User: How can a helical minibinder cover greasy side chains on a surface that is also studded with charges? The target is a pentatricopeptide repeat-containing protein from rosids, possibly just one domain of it.

Target: MIMLLGRNKKIDMAEELFSQVLEKGLKPDSRMCGEMIGVYLQVGMTEKAMEIYGSMKKWGCSPDKFTFTVLITNLERNGQHQQLLESLKQDCLDHVEFPDKFLKQLQQDKLPVQGDVDGSCCSKYYY

Starting binder: GFREELEDIFAEILAILENADEMSEEDLRRDVSVAFSALFSFLRKLLRREERGARSAGDEEALRKIIDKIIEVFDELLRILRRRRRSSSSQ

Predicted complex (target, then binder):
Amino acid sequence: MIMLLGRNKKIDMAEELFSQVLEKGLKPDSRMCGEMIGVYLQVGMTEKAMEIYGSMKKWGCSPDKFTFTVLITNLERNGQHQQLLESLKQDCLDHVEFPDKFLKQLQQDKLPVQGDVDGSCCSKYYY
Amino acid sequence: GFREELEDIFAEILAILENADEMSEEDLRRDVSVAFSALFSFLRKLLRREERGARSAGDEEALRKIIDKIIEVFDELLRILRRRRRSSSSQ
């Protein structure tokens, strides 16, 4: 709990910068939204990440491969959001070219059979 | 390490600001978005470092000061983009 004060500062900085884009009328693009979603998921704030995701349509952008990669891989790792995960896989059908291939590739990349090359107990993040 | 990466991000956004007058609105918007993404990716790295119980204190404060400078440059870039959007969309 006390350790969260430093973490909350970094989240506040990200939220401030994202809100400046909105305040100046520059509607975030899909990449900016995906990055903000990634920040929230990194700290376990799934509900806030989904608020960004749900707002993308009104901001005039749509989820892309980066967005679904960030959402699906983090939610699969946690294993606690099965209903949401299935909903996102359905949404993927409307937003990604060749969604079956994309989803199969995410499953293959997720498989931990070879392990982490860094040898740490935590998974390595590429994004 | 982290300080060097953050200094590279800072140098990139300063270069965008320095050349903004010579850039089209579309190119400026794209470059600002790329720099935004780089900063956010960096912030996620910091958050992962904190989760692993990395040392706090001095290094974090120095990094935060550089991030504050980066945010000031972003604010100026966003103001430039706002002025261009207003000019092109109305009168």

Expert: Burying nonpolar surface generally favors binding, while burying a charge without a partner is costly. The binder faces this mixed surface with its second and third helices. Every structure and binding effect discussed here is computed, not measured.

User: Take Arg44→Lys with Arg52→Gln, in the binder's second helix. Arg44 makes a salt bridge and a backbone hydrogen bond with target Glu35, while Arg52 has no lasting contact.

Expert: Predicted affinity is essentially unchanged, so the starting binder remains the best design so far. Lys44 keeps the salt bridge and touches target Val39 and Gln42, which suggests either positive side chain can serve. Gln52 stays off the target.

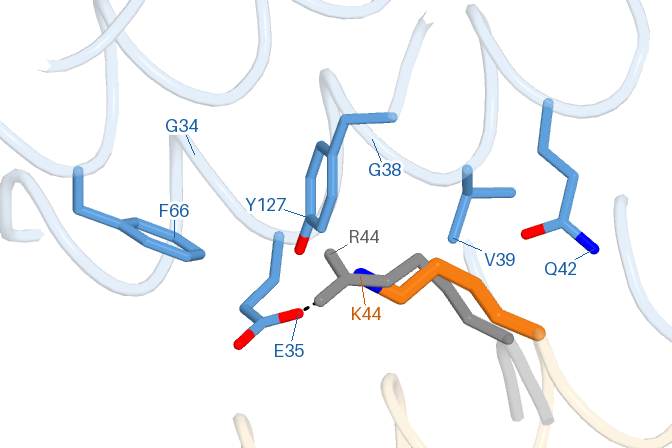
Arg44→Lys near target Glu35, Val39 and Gln42, with the old side chain gray, the new one orange and target residues blue. Only one of the repeated predictions is pictured each time, with dashes for its possible hydrogen bonds; the description keeps to bonds found in a majority of the models.

User: What about Leu39→Lys with Glu50→Tyr, on the same helix? Leu39 grazes target Leu17, and Glu50 forms a salt bridge with target Lys10.

Expert: This variant underperforms badly in silico, with no reliable binding arrangement. It puts a charge beside a greasy residue and removes an ion pair, and either could be responsible.

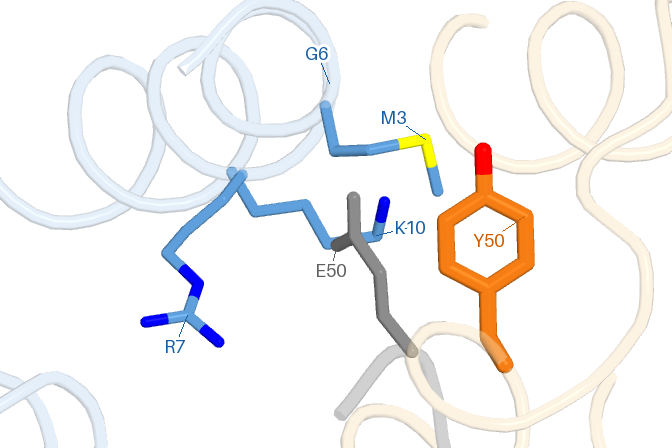
Glu50→Tyr, overlaid on the earlier design's pose, near target Arg7 and Lys10.

User: And Arg44→His with Arg48→Met? Besides pairing with target Glu35, Arg44 rests on Gly38 and Val39. Arg48 only brushes target Gln42 and Tyr127.

Expert: Predicted affinity falls steeply, and the model cannot place the binder with confidence. Histidine, shorter and mostly neutral, may fail to pair with Glu35 as lysine does, though Met48 could contribute.

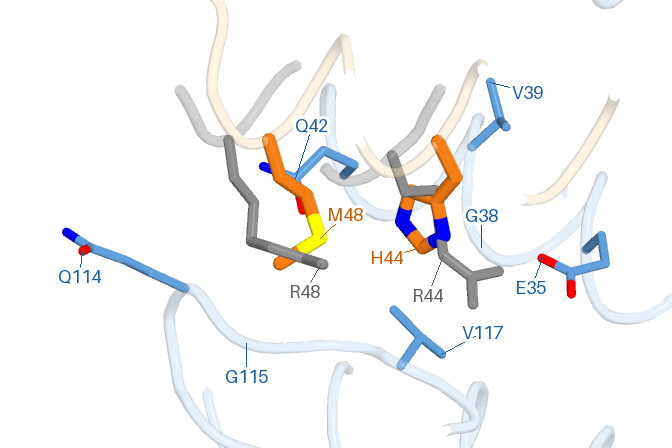
Arg44→His and Arg48→Met near target Glu35, Val39 and Gln42.

User: What does Ser37→Gly do alone? This second-helix serine lies against target Arg31 and Glu35, hydrogen bonding to the latter.

Expert: The binder is far less likely to bind, by the model, and has no dependable pose. Glycine gives up side-chain contact and may loosen the helix just where it meets the target.

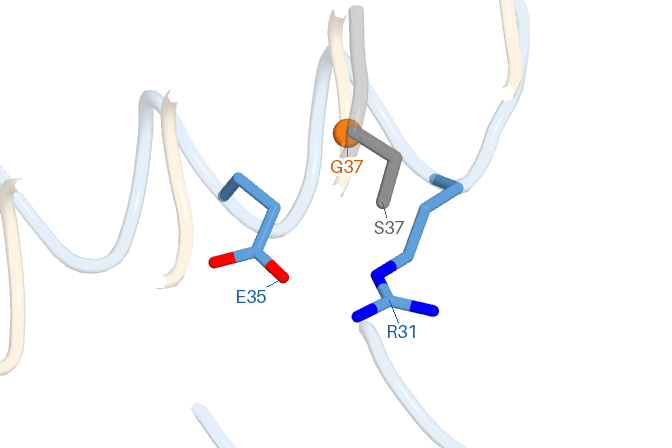
Ser37→Gly beside target Arg31 and Glu35.

User: How about Glu50→Tyr by itself, replacing the partner of target Lys10?

Expert: The predicted effect is strongly negative, leaving the pose uncertain. This mutation is thus damaging without Lys39, probably because tyrosine cannot balance the lysine's charge.

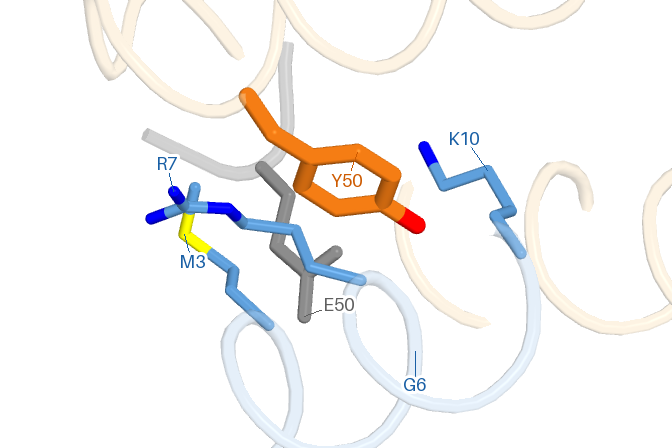
Glu50→Tyr beside target Gly6, Arg7 and Lys10.

User: Consider Arg48→Asp with Glu60→Gln. Arg48 skims target Gln42, and Glu60, on the third helix, also pairs with target Lys10.

Expert: Predicted affinity drops sharply, and no convincing complex emerges. Glutamine keeps glutamate's shape without its charge, so Lys10 may need this acid too. The charge reversal at position 48 is another possible cause.

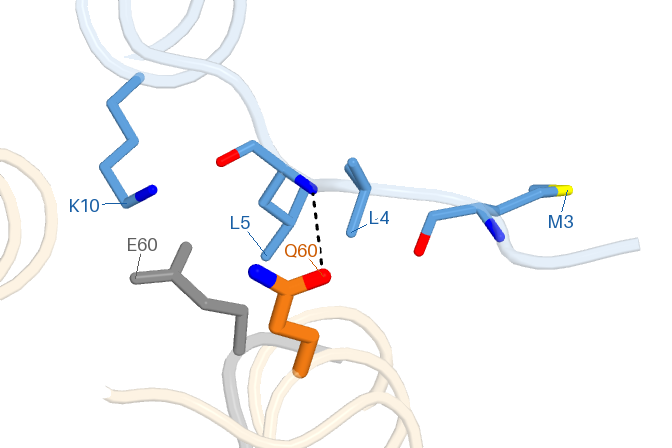
Glu60→Gln near target Leu5 and Lys10.

User: Suppose Arg48→Lys comes with Glu50→Met, altering the light touch on target Gln42 and the bridge to target Lys10.

Expert: The variant greatly underperforms in silico, without a trustworthy pose. Lysine preserves the charge at 48, so the missing acid at 50 is the likelier cause, although the pair doesn't establish that.

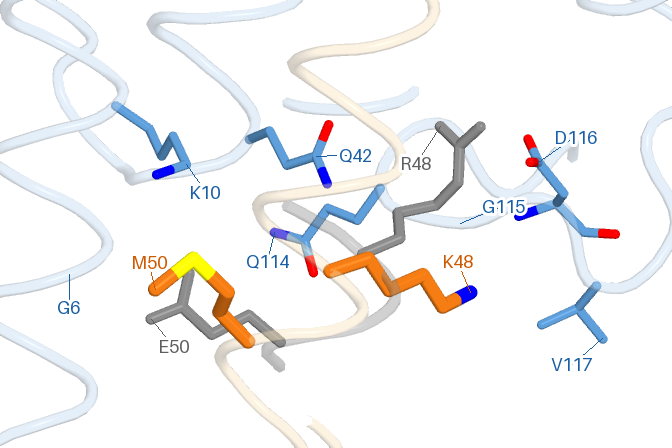
Glu50→Met and Arg48→Lys near target Lys10 and Gln42.

User: What of Phe40→Asn with Leu46→Asp, both in the second helix? Phe40 sits among target Ala14, Leu17, Glu35, Met36 and Val39, and Leu46 leans on target Lys10.

Expert: This one is less likely to bind, by the model, and its position is unresolved. Asparagine presumably suits that largely greasy patch poorly, but Asp46 also removes nonpolar packing.

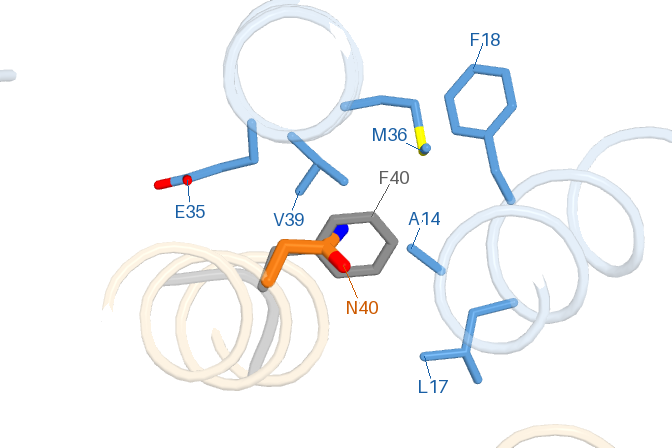
Phe40→Asn among target Ala14, Leu17, Met36 and Val39.

User: And Phe40→Leu alone, in that same patch?

Expert: Predicted affinity rises greatly, making this the best design so far, on which the following variants build. Leu40 contacts target Ala14, Glu35 and Met36, while binder Leu39 settles against target Leu17 and binder Arg48 reaches target Tyr126. A smaller nonpolar side chain may let the helix seat better. Binder Ser37 loses its hydrogen bond to Glu35, so that bond alone is unlikely to explain the Gly37 result.

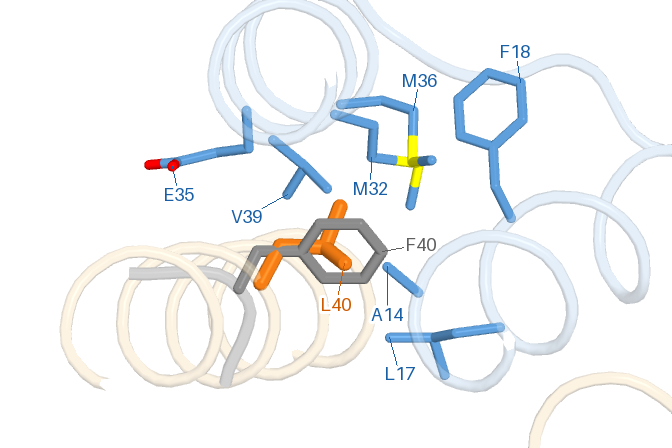
Phe40→Leu among target Ala14, Leu17, Glu35 and Met36.

User: How does Arg48→Met with Ala57→Glu fare? Arg48 now lies on target Gln42 and Tyr126, and Ala57, in the third helix, hardly reaches target Leu4.

Expert: The predicted effect is negative. Met48 retains Gln42 but loses Tyr126, and Glu57 finds no stable partner. Losing the aromatic contact may matter, though the mutations aren't separated.

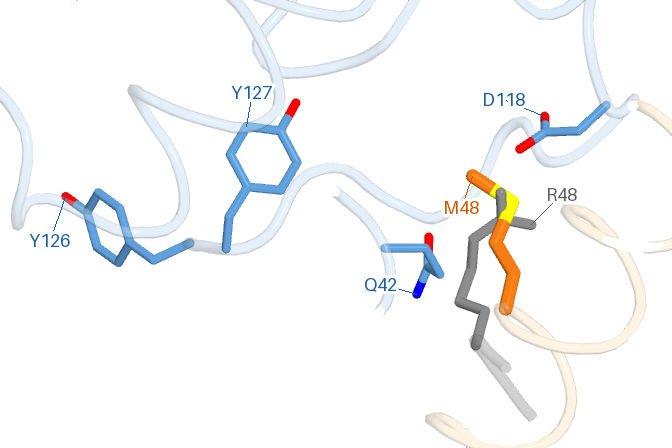
Arg48→Met near target Gln42, Tyr126 and Tyr127.

User: What about Leu40→Lys with Glu50→Lys? Leu40 nestles against target Ala14, Glu35 and Met36, while Glu50 touches target Arg7 and pairs with Lys10.

Expert: Predicted affinity plunges, and the docking is unreliable. Both mutations look costly, since one pushes a charge into the greasy patch and the other sets a positive group beside positive target residues.

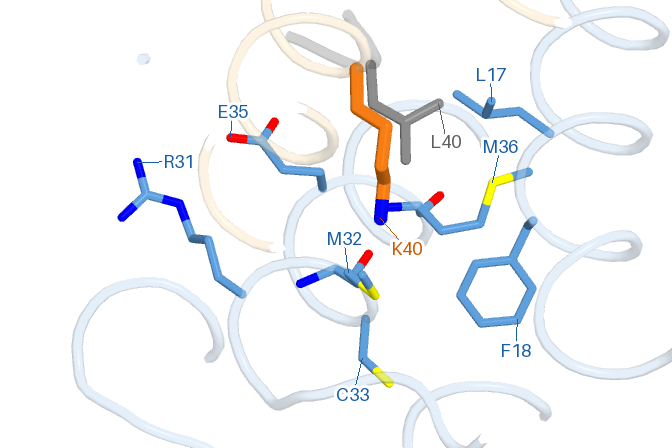
Leu40→Lys, overlaid on the earlier design's pose, near target Leu17, Glu35 and Met36.

User: Take Ile71→Arg, on the third helix, where isoleucine covers target Met13 and Leu17.

Expert: It performs about equally in silico and isn't carried forward. Arg71 forms a salt bridge with target Glu16 and touches Gln20, but binder Phe74 leaves target Leu17 and binder Leu78 leaves target Val21. The new ion pair seems to offset the lost packing.

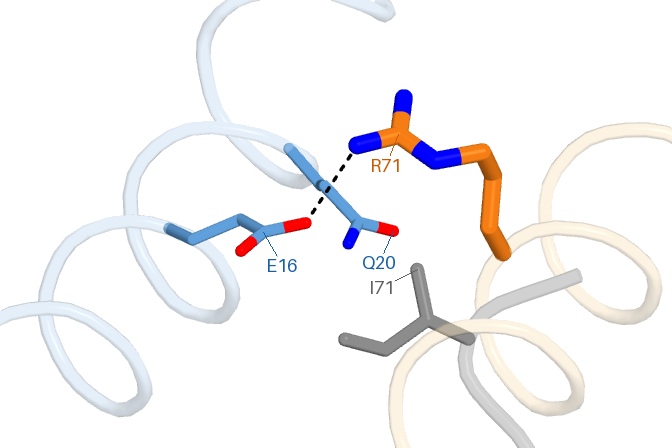
Ile71→Arg near target Glu16 and Gln20, with the old binder overlaid on the new pose.

User: And Arg48→Phe with Arg82→Lys? Arg48 contacts target Gln42 and Tyr126, and Arg82, in the third helix, rests against target Lys24.

Expert: The variant underperforms in silico. Phe48 keeps Gln42 and trades Tyr126 for target Val117, while Lys82 still touches Lys24. Arginine may suit position 48 better, but binder Arg44 picks up Tyr126, so the contacts give no clear explanation.

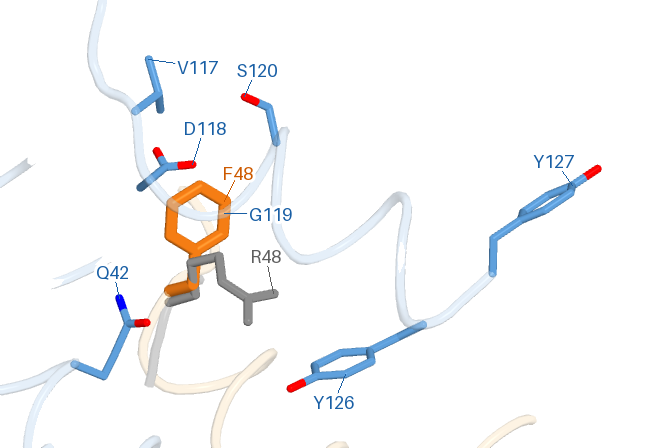
Arg48→Phe near target Gln42, Val117 and Tyr126.

User: What happens with Glu50→Met alone, where glutamate meets target Arg7 and Lys10?

Expert: The binder becomes much less likely to bind, by the model, with no credible pose. Methionine is flexible and roughly glutamate's size, so together with the tyrosine result, this points to a need for the negative charge.

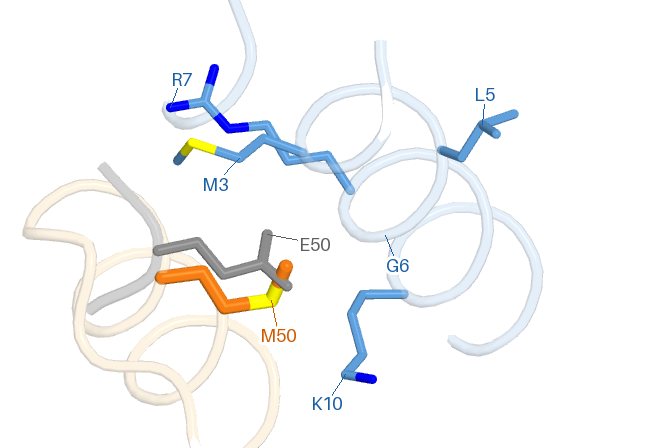
Glu50→Met beside target Arg7 and Lys10.

User: Consider Asp75→Ser with Arg85→Val, along the third helix. Asp75 pairs with target Lys24, and Arg85 just grazes target Gly25 and Leu26.

Expert: Predicted affinity falls. Ser75 hydrogen bonds to target Gln20 and Lys24, and Val85 makes only slight contact with Leu26. Neutral hydrogen bonds may be a poor substitute for the salt bridge, though valine, a weak helix former, could share the blame.

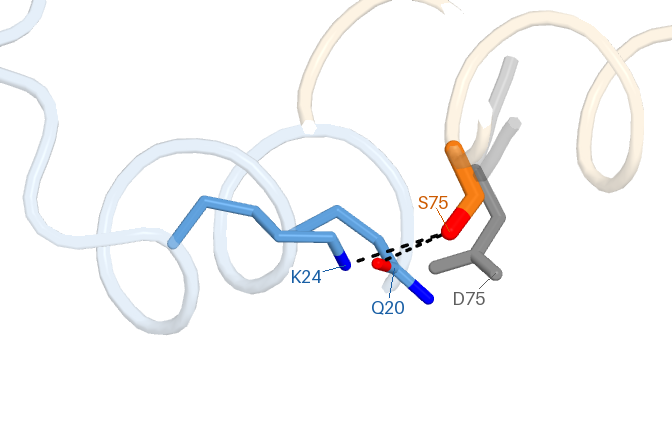
Asp75→Ser beside target Gln20 and Lys24.

User: How about Arg64→Phe with Ile71→Asn, on that helix too? Arg64 currently touches target Leu5, and Ile71 covers target Met13 and Leu17.

Expert: The predicted effect is heavily negative. Phe64 has no persistent contact, Asn71 scarcely reaches target Glu16, and binder Leu78 comes off target Val21. Unlike arginine, asparagine seems to surrender the packing at 71 with nothing in return, but Phe64 may hurt as well.

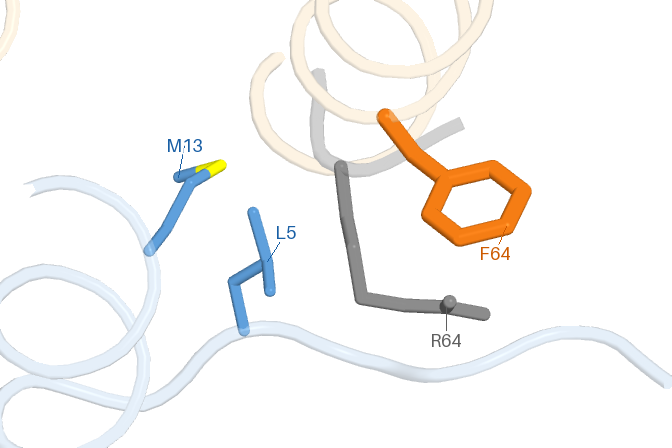
Arg64→Phe near target Leu5 and Met13.

User: What of Ser33→Tyr with Ser41→Gly, in the second helix? Ser33 hydrogen bonds to target Asp29, and Ser41 lightly brushes target Glu35.

Expert: This variant outperforms in silico and becomes the best design so far, with both mutations kept. Tyr33 hydrogen bonds to the backbone of target Lys27 and lies against Pro28, Asp29 and Met32. Binder Ser37 gains a hydrogen bond to the Met32 backbone, while Gly41 remains peripheral. The ring's coverage of the target loop is a plausible cause, though neither mutation appears alone.

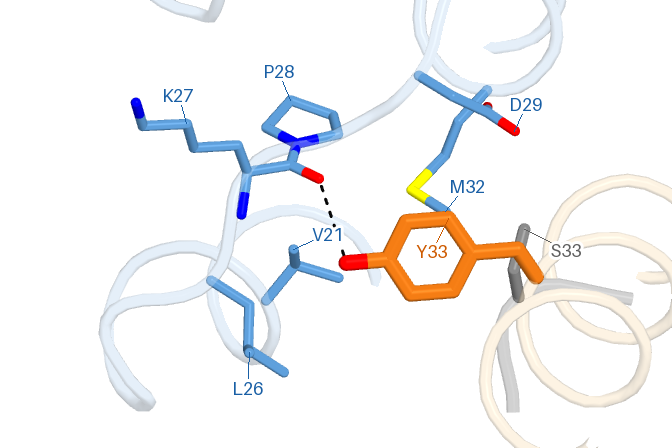
Ser33→Tyr near target Lys27, Pro28, Asp29 and Met32.

User: And Arg64→Leu with Arg79→Asp, in the third helix? In this design Arg64 lies on target Met13, and Arg79 on target Lys24.

Expert: Predicted affinity rises, and both mutations are kept. Leu64 packs against target Lys9 and Met13, and Asp79 adds a salt bridge to Lys24. Each removes a positive charge near a target lysine, which probably helps, and leucine may fit where phenylalanine finds no hold. Their separate contributions are unknown.

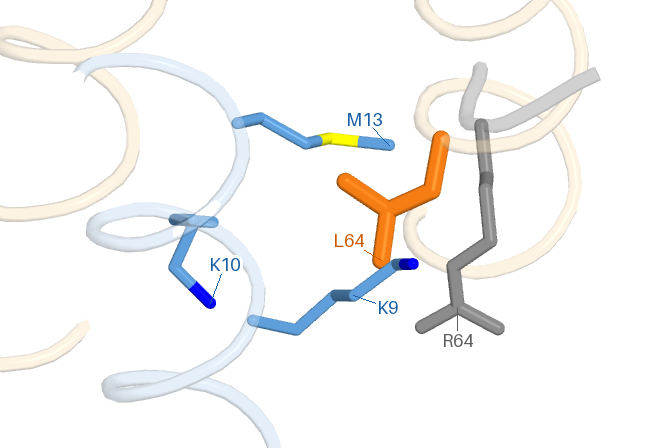
Arg64→Leu near target Lys9, Lys10 and Met13.

User: Which design comes out best overall, and what does this target want from a binder?

Expert: The best carries Ser33→Tyr, Phe40→Leu, Ser41→Gly, Arg64→Leu and Arg79→Asp. It far outperforms the starting binder in silico, with a confidently modelled interface.

Final binder: GFREELEDIFAEILAILENADEMSEEDLRRDVYVAFSALLGFLRKLLRREERGARSAGDEEALLKIIDKIIEVFDELLDILRRRRRSSSSQ

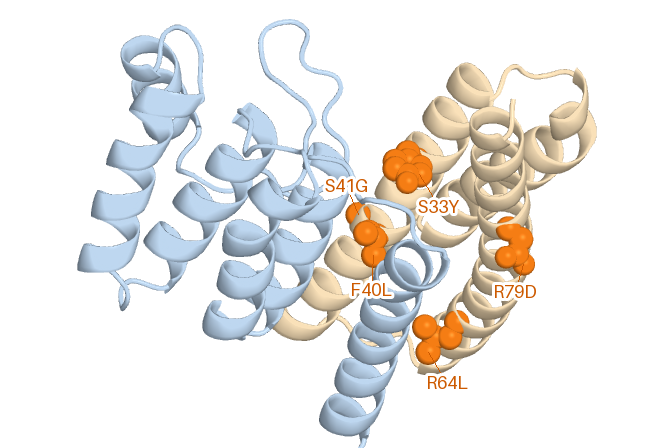
The final complex, with the target pale blue, the binder pale orange and side chains that differ from the start as orange spheres.

The predictions favor a nonpolar center bordered by matched charges. Binder Phe36, Leu39, Leu40, Leu43, Ile71 and Phe74 cover the target patch around Met13, Ala14 and Leu17, with binder Leu47 and Leu78 extending the packing at either end. Position 40 does much better with leucine than with phenylalanine.

Around that center, the model favors acids facing the target's lysines, with binder Glu50 and Glu60 at Lys10 and binder Asp75 and Asp79 at Lys24. The evidence is firmest for Glu50. Target Glu35 appears to want arginine or lysine at binder position 44. Tyrosine at 33, leucine at 64 and arginine at 48 also look favorable, although those positions only ever change in paired mutations.

The predictions argue against removing the acid at 50 or placing glycine at 37 and, less directly, against polar or charged residues at 40 and a short polar one at 71.